The target is an N-acetyltransferase from Pseudomonadota.

Target sequence: MDALEIVEWRSFDDESTFFAAMGRFFASPMVRRECGGYPLNDGPFYRWFILRSRHDRRVLGFISVERQEKVLHLRQGYVRAEVRGIGLFRELLTQALAHADSAGLDCSTRVQCASAPFLEKYGFVIKTTRGEWITMYRSNKNA

Starting minibinder sequence: MEYEYLYANGYFSIYEPPRDGKLGIYFINYKKGKKHRLEFDLDISEEELDREYDKLVERVLSE

Predicted complex (target, then binder):
Amino acid sequence: MDALEIVEWRSFDDESTFFAAMGRFFASPMVRRECGGYPLNDGPFYRWFILRSRHDRRVLGFISVERQEKVLHLRQGYVRAEVRGIGLFRELLTQALAHADSAGLDCSTRVQCASAPFLEKYGFVIKTTRGEWITMYRSNKNA
Amino acid sequence: MEYEYLYANGYFSIYEPPRDGKLGIYFINYKKGKKHRLEFDLDISEEELDREYDKLVERVLSE
Repeated sequence: MDALEIVEWRSFDDESTFFAAMGRFFASPMVRRECGGYPLNDGPFYRWFILRSRHDRRVLGFISVERQEKVLHLRQGYVRAEVRGIGLFRELLTQALAHADSAGLDCSTRVQCASAPFLEKYGFVIKTTRGEWITMYRSNKNA
Repeated sequence: MEYEYLYANGYFSIYEPPRDGKLGIYFINYKKGKKHRLEFDLDISEEELDREYDKLVERVLSE
């Protein structure tokens, strides 16, 4: 049953609709805790991959990415606790990486060390380490 | 009075007043110019925040 969809949004295309759907995550203490204590952010070069129910358009998860020149930075990701463990974050990541590949972009992300084995499966390699946080980098394979 | 803003633009903002143990949201309907507010405790559940945020959205869209 395909009850879910992933949509791509940029907040500036329709700010009212975007924040009506997404503002709750910007405000959520749970999301902030799960994103390492950092608040969600947005900006003119952000793109959001948003997983939602087709039925009522309830948002169940997201990944935000930010393009800086030729690199796509994976900024913050979240999946609601009740739908974790069934591959939904992997679906969001796959869409973000497909976007990077179609645009010819490398990817970079800053994650906790525990995330490295998961991301290495997608072509990321550890670039730097600063405490428990690491920067991982994925080279564009479609030269 | 000092607020710590977690996110802010001219349309939508989130603030954290010192010592209140709360968060606040302003949501502005650009067409009408009205500002709508929601405040809640930091220990709010995700389900309760969803319900309160849905009410806020309904207020913004219905004006």

Every structure and every verdict on binding here comes from computation, and none from experiment.

What does Ile14Phe/Glu46Asp/Asp50Gln do to the starting binder, the first parent sequence? Its Ile14 lies against target Phe26 and Ala27. On its helix, Glu46 contacts target Met30, Tyr78 and Arg80, and Asp50 forms salt bridges with target Arg24, Arg58 and Arg80.

Predicted affinity is far lower, and no reliable bound arrangement emerges. Removing one acid and shortening another beside the arginines probably weakens charge pairing, though the bulkier residue at 14 may contribute.

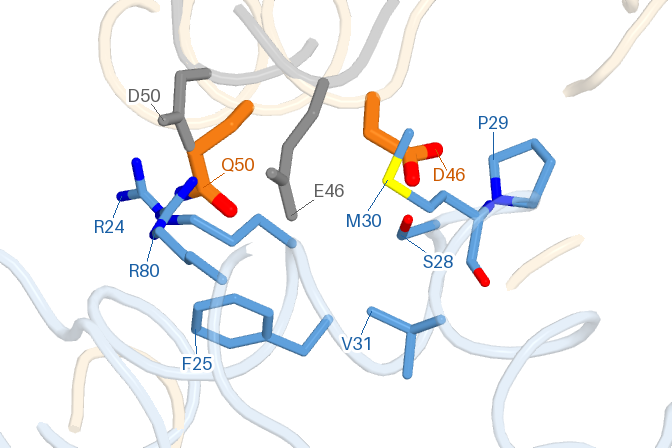
Glu46Asp and Asp50Gln overlaid on the parent's pose near target Arg24, Met30 and Arg80, with old side chains gray, new ones orange and target residues blue. Here and below, any dashes link polar atoms that lie close in one sampled model; the text goes by what most predictions agree on, which may be fewer bonds.

How does Glu46Val/Asp50Met/Tyr53Asn fare? It replaces the same acids and helix residue Tyr53, which hydrogen-bonds to the backbone of target Phe19 and covers target Ala20, Gly23 and Arg24.

This mutant scores far below the parent sequence and cannot be placed with confidence. Valine and methionine cannot form salt bridges, and asparagine is likely too small to stand in for the ring.

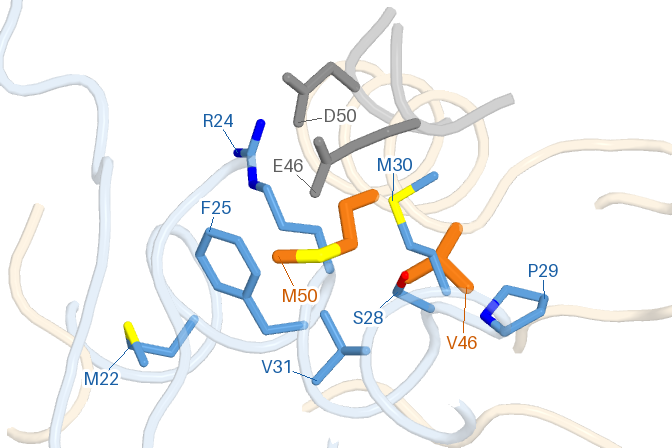
Glu46Val and Asp50Met overlaid on the parent's pose near target Arg24, Ser28 and Met30.

What follows from Phe27Val/Leu49Lys? Binder Phe27, on the third strand, meets target Phe19 and Ala20, while Leu49 on the binder's helix rests on target Ser28.

The pair is expected to hurt badly. With the pose uncertain, contacts offer no explanation, but valine may leave a cavity and lysine may bring charge into a sheltered spot.

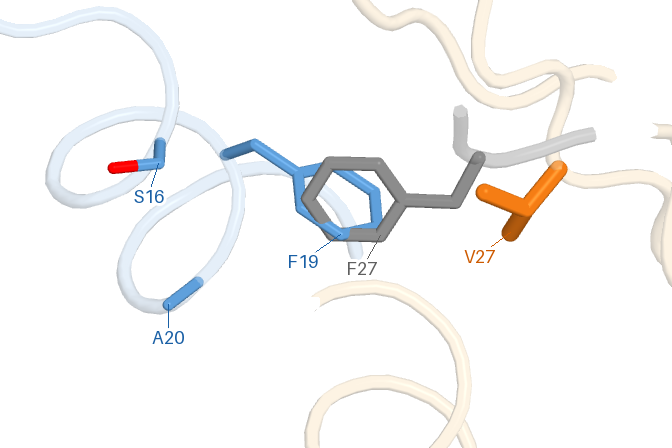
Phe27Val beside target Ser16, Phe19 and Ala20.

Does Tyr11Phe/Phe27Trp/Phe40Met help or hurt? Besides enlarging binder Phe27, it changes loop residue Tyr11, which touches target Glu15, and fourth-strand Phe40, which touches target Ala27 and Pro29.

It comes out behind in the prediction. Phe11 adds contact with target Ser16 and Trp27 keeps the old partners, but Met40 loses target Pro29. Giving up the ring at 40 is one possible cost, although no swap is isolated.

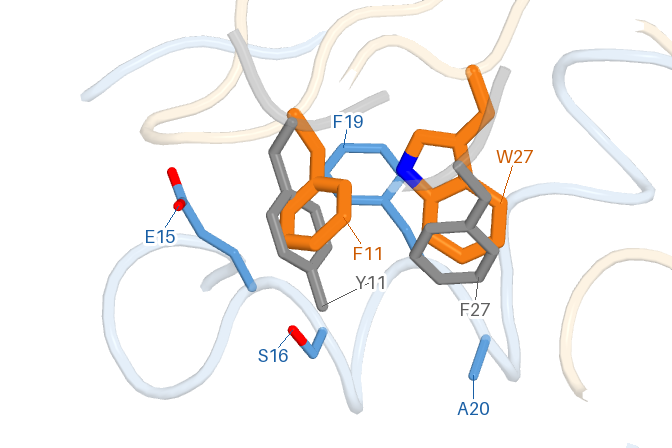
Phe27Trp and Tyr11Phe with target Glu15, Ser16, Phe19 and Ala20.

What about the loop swaps Gly10Asn/Tyr11Ser? Binder Gly10 has no lasting partner, and Tyr11 leans on target Glu15.

Predicted affinity is about level, and the parent sequence stays. Asn10 grazes target Glu15, Ser11 hydrogen-bonds to it through both backbone and side chain, and binder Phe27 picks up target Ser16. The new polar contacts may offset the missing ring.

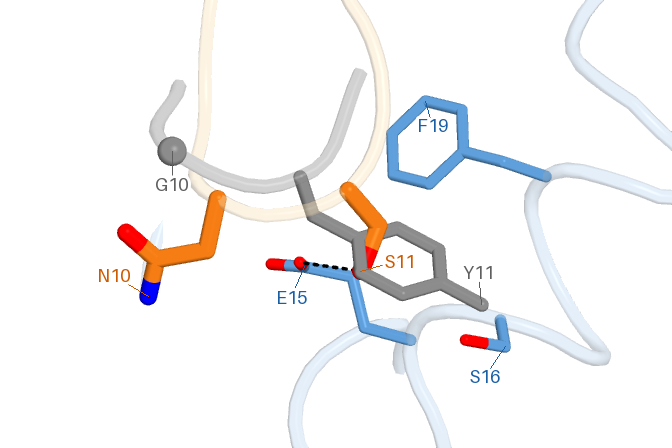
Tyr11Ser and Gly10Asn near target Glu15, Ser16 and Phe19.

How does the second strand respond to Phe12Ile/Ile14Tyr? Binder Phe12 covers target Phe19, Gly23 and Phe26, and binder Ile14 meets target Phe26 and Ala27.

The mutant is less likely to bind, by the model. The binder shifts, neither new residue holds a steady contact, and binder Tyr7 loses target Phe26. This patch seems sensitive to where the ring and the branched side chain sit.

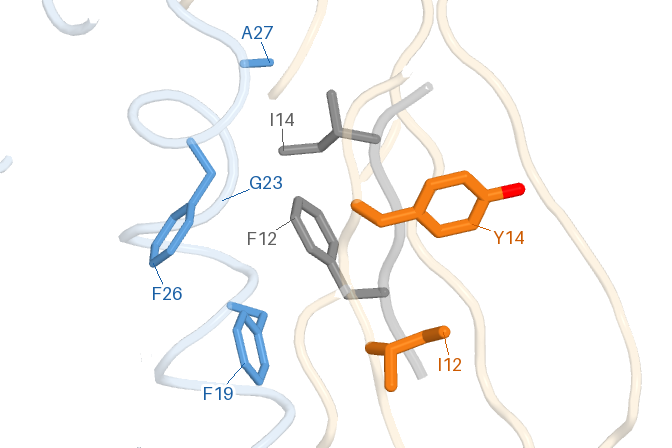
Ile14Tyr and Phe12Ile with target Phe19, Gly23, Phe26 and Ala27.

What is the effect of Phe12Leu/Phe27Arg/Tyr53Leu? The original binder rings all gather around the target helix that carries Phe19, Ala20 and Gly23.

The mutant falls far behind in the prediction, with no trustworthy pose. The leucines probably fill less of the surface and cannot supply tyrosine's hydrogen bond, while arginine brings charge to a nonpolar patch.

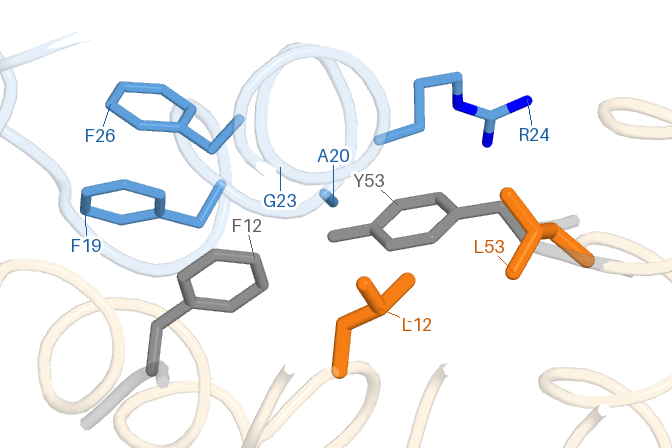
Tyr53Leu and Phe12Leu near target Phe19, Ala20, Gly23 and Arg24.

Where does Phe27Trp/Phe40Tyr/Leu61Met land? Binder Phe27 sits on target Phe19 and Ala20, and binder Phe40 on target Ala27 and Pro29. Leu61, near the end of the binder's helix, has no regular partner.

It scores above the parent sequence and replaces it, so all three swaps carry forward. Trp27 retains its neighbors, Tyr40 leaves target Pro29 but hydrogen-bonds to the backbone of target Ala27, and Met61 reaches target Ser16. Binder Leu6 also gains target Pro39. Since Trp27 appeared in an earlier losing mutant, the added hydroxyl and methionine's reach are plausible contributors, but the credit cannot be divided.

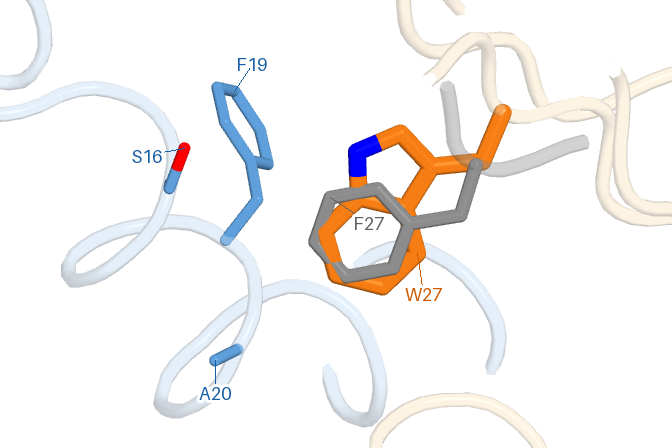
Phe27Trp beside target Ser16, Phe19 and Ala20.

What does Tyr11Asn/Ile44Leu/Leu49Gln do to this new parent sequence? Binder Tyr11 now touches target Glu15 and Phe19, loop residue Ile44 meets target Pro29, and Leu49 meets target Ser28.

Predicted affinity drops sharply. Asn11 and Leu44 hold no steady contacts, and Gln49 only brushes target Ser28 and Pro29. Binder Asn9 gains a hydrogen bond to target Glu15, but binder Tyr40 loses its bond to the target backbone. Loosening both ends of the interface is a likely cause.

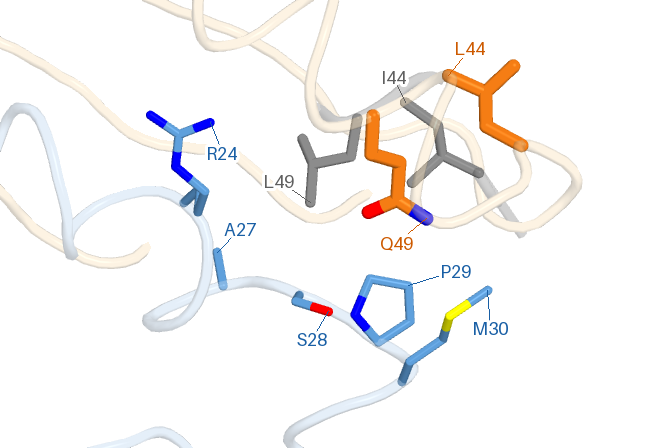
Leu49Gln and Ile44Leu near target Ala27, Ser28 and Pro29.

How does Ile25Arg/Glu46Ala/Leu49Ile compare? Ile25, on the binder's third strand, touches target Ala27, Glu46 bonds to target Tyr78 and Arg80, and Leu49 adjoins target Ser28.

It scores far below the parent sequence. Ile49 contacts target Ala27 and Ser28, but Arg25 finds no stable partner and Ala46 merely skims target Met30. Despite gains at binder Phe12 and Tyr30, binder Trp27 and Leu23 lose their packing. The missing salt bridge and a long cation at a nonpolar site could both matter.

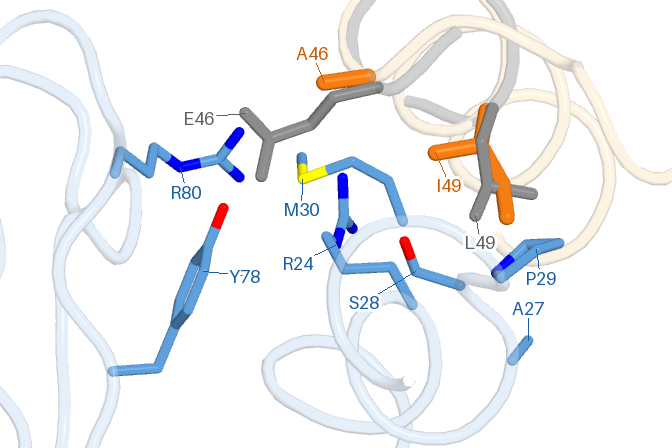
Glu46Ala and Leu49Ile with target Ser28, Met30, Tyr78 and Arg80.

What happens with Phe12Arg/Asp50Lys/Tyr53Asn? Binder Phe12 and Tyr53 both contact target Phe19 and Gly23, while Asp50 pairs with the target's arginines.

By the model, binding becomes much less likely, and no dependable complex forms. Lysine probably repels the arginines, and removing both rings would strip packing from the target helix.

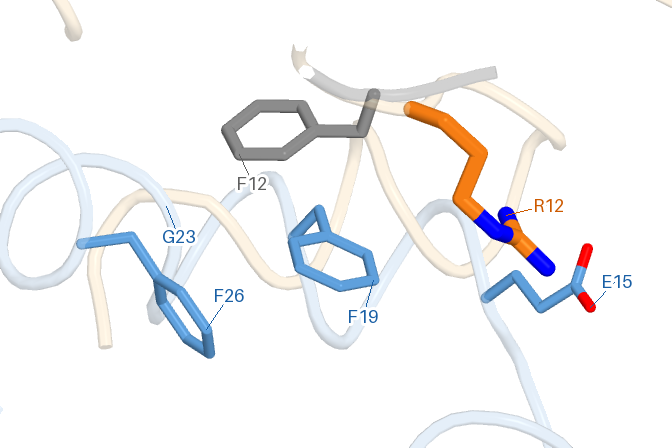
Phe12Arg overlaid on the parent's pose near target Glu15, Phe19, Gly23 and Phe26.

Which way does Leu23Gln/Leu49Tyr move the prediction? Binder Leu23, on the third strand, lies against target Pro29, and Leu49 against target Ser28.

The mutant comes out far behind. Tyr49 hydrogen-bonds to the backbone of target Arg24 and spreads over target Ser28 and Met30, while Gln23 scarcely reaches the target. Binder Tyr7 and Ile14 lose target Phe26, and binder Tyr11 loses target Phe19, suggesting that the local gains come at the expense of the sheet's fit.

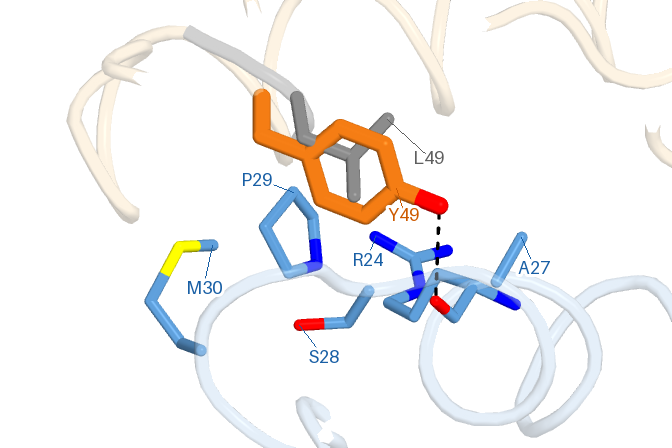
Leu49Tyr beside target Arg24, Ser28 and Met30.

What comes of Leu6Phe/Ile44Val? Leu6, on the binder's first strand, contacts target Pro39, and Ile44 contacts target Pro29.

These swaps are expected to hurt. Val44 keeps its partner, but Phe6 settles on target Phe19 and Phe26, while binder Tyr7 loses both of those and target Asp42. The new ring appears to compete with its neighbor for the same surface.

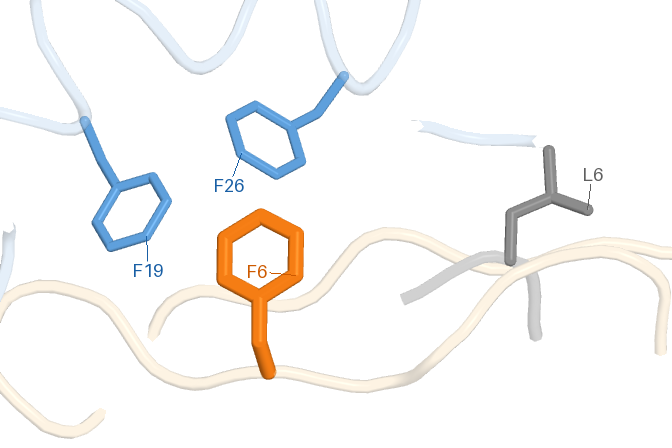
Leu6Phe near target Phe19 and Phe26, with the parent overlaid on the mutant's pose.

How does Tyr7Val/Tyr11Asn/Trp27Met turn out? Binder Tyr7 nestles among target Phe19, Phe26, Asn41 and Asp42, and binder Tyr11 and Trp27 also border target Phe19.

Predicted affinity is lower. The binder moves, leaving Val7 and Asn11 with glancing contacts and Met27 with none that persist, and binder Leu6 leaves target Pro39. The smaller side chains probably cannot enclose target Phe19 as the rings do.

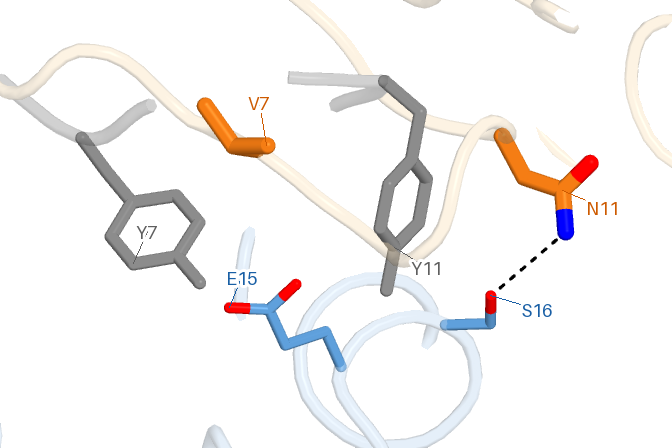
Tyr7Val and Tyr11Asn near target Glu15 and Ser16, with the parent overlaid on the mutant's pose.

What should be expected of Tyr7Phe/Ile14Thr/Leu42Phe? Binder Tyr7 spans target Phe19, Phe26, Asn41 and Asp42, Ile14 meets target Phe26 and Ala27, and loop residue Leu42 meets target Pro29.

The mutant scores below the parent sequence. Thr14 and Phe42 keep the old partners, but Phe7 now lies on target Glu15 and Phe19. Binder Tyr3 and Tyr5 take over target Pro39 and Phe26, and binder Tyr11 loses its contacts. The first strand seems to be seated differently, though the responsible swap is unclear.

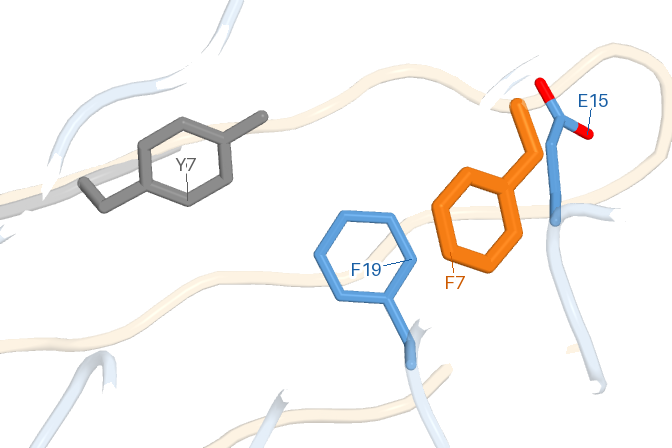
Tyr7Phe near target Glu15 and Phe19, with the parent overlaid on the mutant's pose.

Does Tyr30Lys/Leu42Glu raise or lower predicted affinity? Both sit in binder loops, where Tyr30 hardly reaches target Glu15 and Leu42 rests on target Pro29.

Predicted affinity is higher, and this mutant becomes the parent sequence. Lys30 forms a salt bridge with target Glu15, while Glu42 lightly touches target Pro29 and Arg33. Matching charges at the rim is a plausible explanation, although neither swap is tested alone.

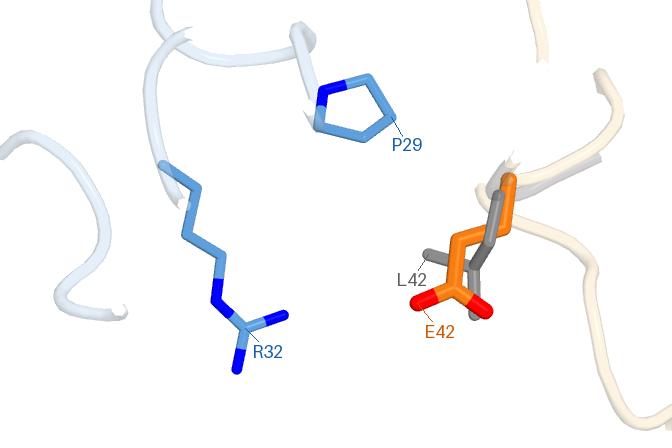
Leu42Glu with target Pro29 and Arg32.

How does Tyr7Trp/Tyr11Ser perform against the updated parent sequence? Binder Tyr7 still sits among target Phe19, Phe26, Asn41 and Asp42, and Tyr11 on target Glu15 and Phe19.

It comes out behind in the prediction. Trp7 keeps those partners and hydrogen-bonds to target Asn41, and Ser11 bonds to target Glu15 but gives up target Phe19. Binder Leu6 loses target Pro39, and binder Leu49 loses target Ala27. Ser11 was tolerated in an earlier setting, so the larger ring may disturb packing, or Tyr11 may matter more now.

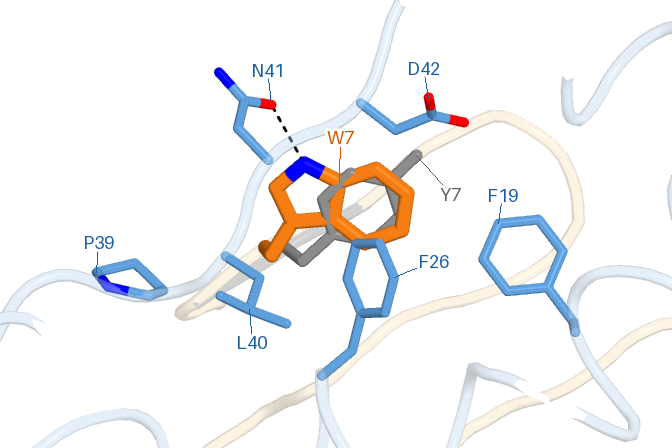
Tyr7Trp among target Phe19, Phe26, Pro39, Asn41 and Asp42.

What results from Tyr7Phe/Asn9Thr/Tyr53Phe? Binder Tyr7 occupies the same site, loop residue Asn9 grazes target Phe19, and binder Tyr53 hydrogen-bonds to that residue's backbone.

The model finds this mutant less likely to bind. Both new rings keep their packing partners and Thr9 stays marginal, but the backbone hydrogen bond disappears. Binder Tyr11 and Ile44 lose contacts, although binder Glu46 gains a bond to target Ser28. One or both tyrosine hydroxyls may help position the binder.

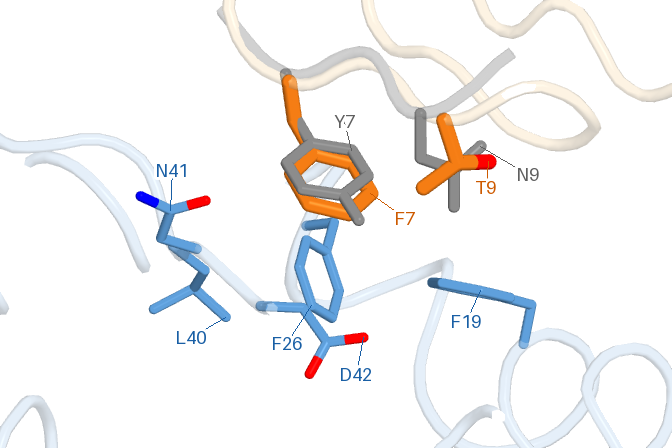
Tyr7Phe and Asn9Thr near target Phe19, Phe26, Asn41 and Asp42.

What does Tyr7Phe/Tyr11Ser/Asp41Thr change? Binder Tyr7 and Tyr11 flank target Phe19, while Asp41, on the binder's fourth strand, has no consistent target contact.

The combination is expected to hurt. Phe7 preserves the old packing, Ser11 trades packing for a hydrogen bond to target Glu15, and Thr41 stays out of contact. The contacts explain little, though losing the hydroxyl at 7 or the ring at 11 could contribute.

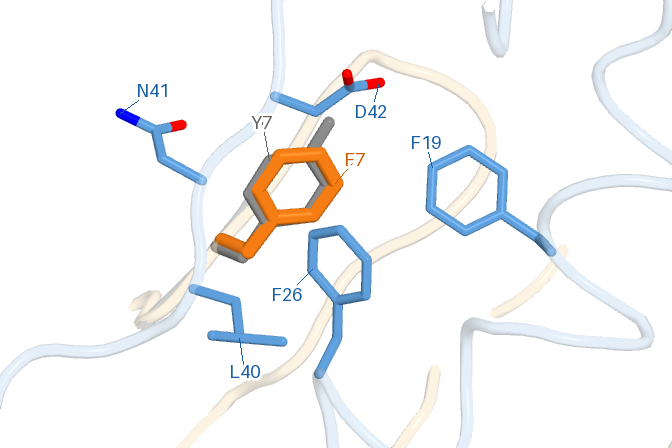
Tyr7Phe beside target Phe19, Phe26, Asn41 and Asp42.

The best design overall carries Phe27Trp/Tyr30Lys/Phe40Tyr/Leu42Glu/Leu61Met. It comes out far ahead of the start in the prediction, with a confidently modelled interface.

Final sequence: MEYEYLYANGYFSIYEPPRDGKLGIYWINKKKGKKHRLEYDEDISEEELDREYDKLVERVMSE

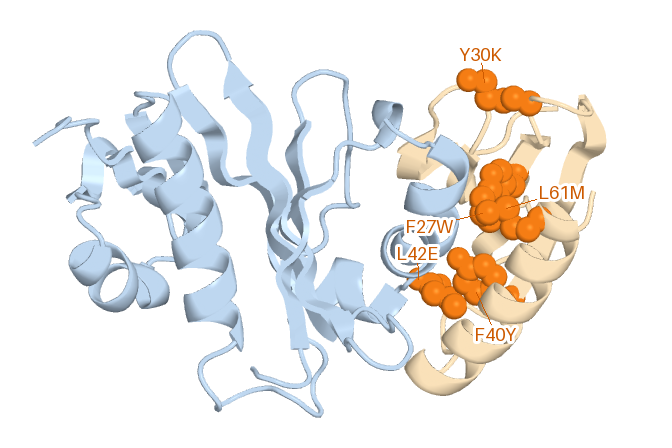
The final complex, with the target pale blue, the binder pale orange and side chains that differ from the start as orange spheres.

The predictions favor a binder that covers the target's surface from Phe19 to Pro29 with well-fitted aromatic and aliphatic side chains. Binder Tyr7, Phe12, Trp27 and Tyr53 supply the central rings, while binder Ile14, Leu23, Ile25, Ile44 and Leu49 pack along target Phe26 to Pro29. Tyrosines at binder positions 40 and 53 add hydrogen bonds to the target backbone, and binder Leu6 and Met61 extend the edges.

Around this core, the predictions favor complementary charge: acids at binder positions 46, 50 and 54 facing the cluster of target Arg24, Arg58 and Arg80, and a lysine at 30 facing target Glu15. Binder loop position 42 accepts an acid.

Judging from swaps made in combination, the things to avoid are neutralizing or reversing the helix acids, replacing the central rings with small or charged residues, replacing binder Tyr7 or Leu49, and adding rings at binder positions 6 or 14. An extra hydrogen bond is not expected to help when it comes with lost packing across the core.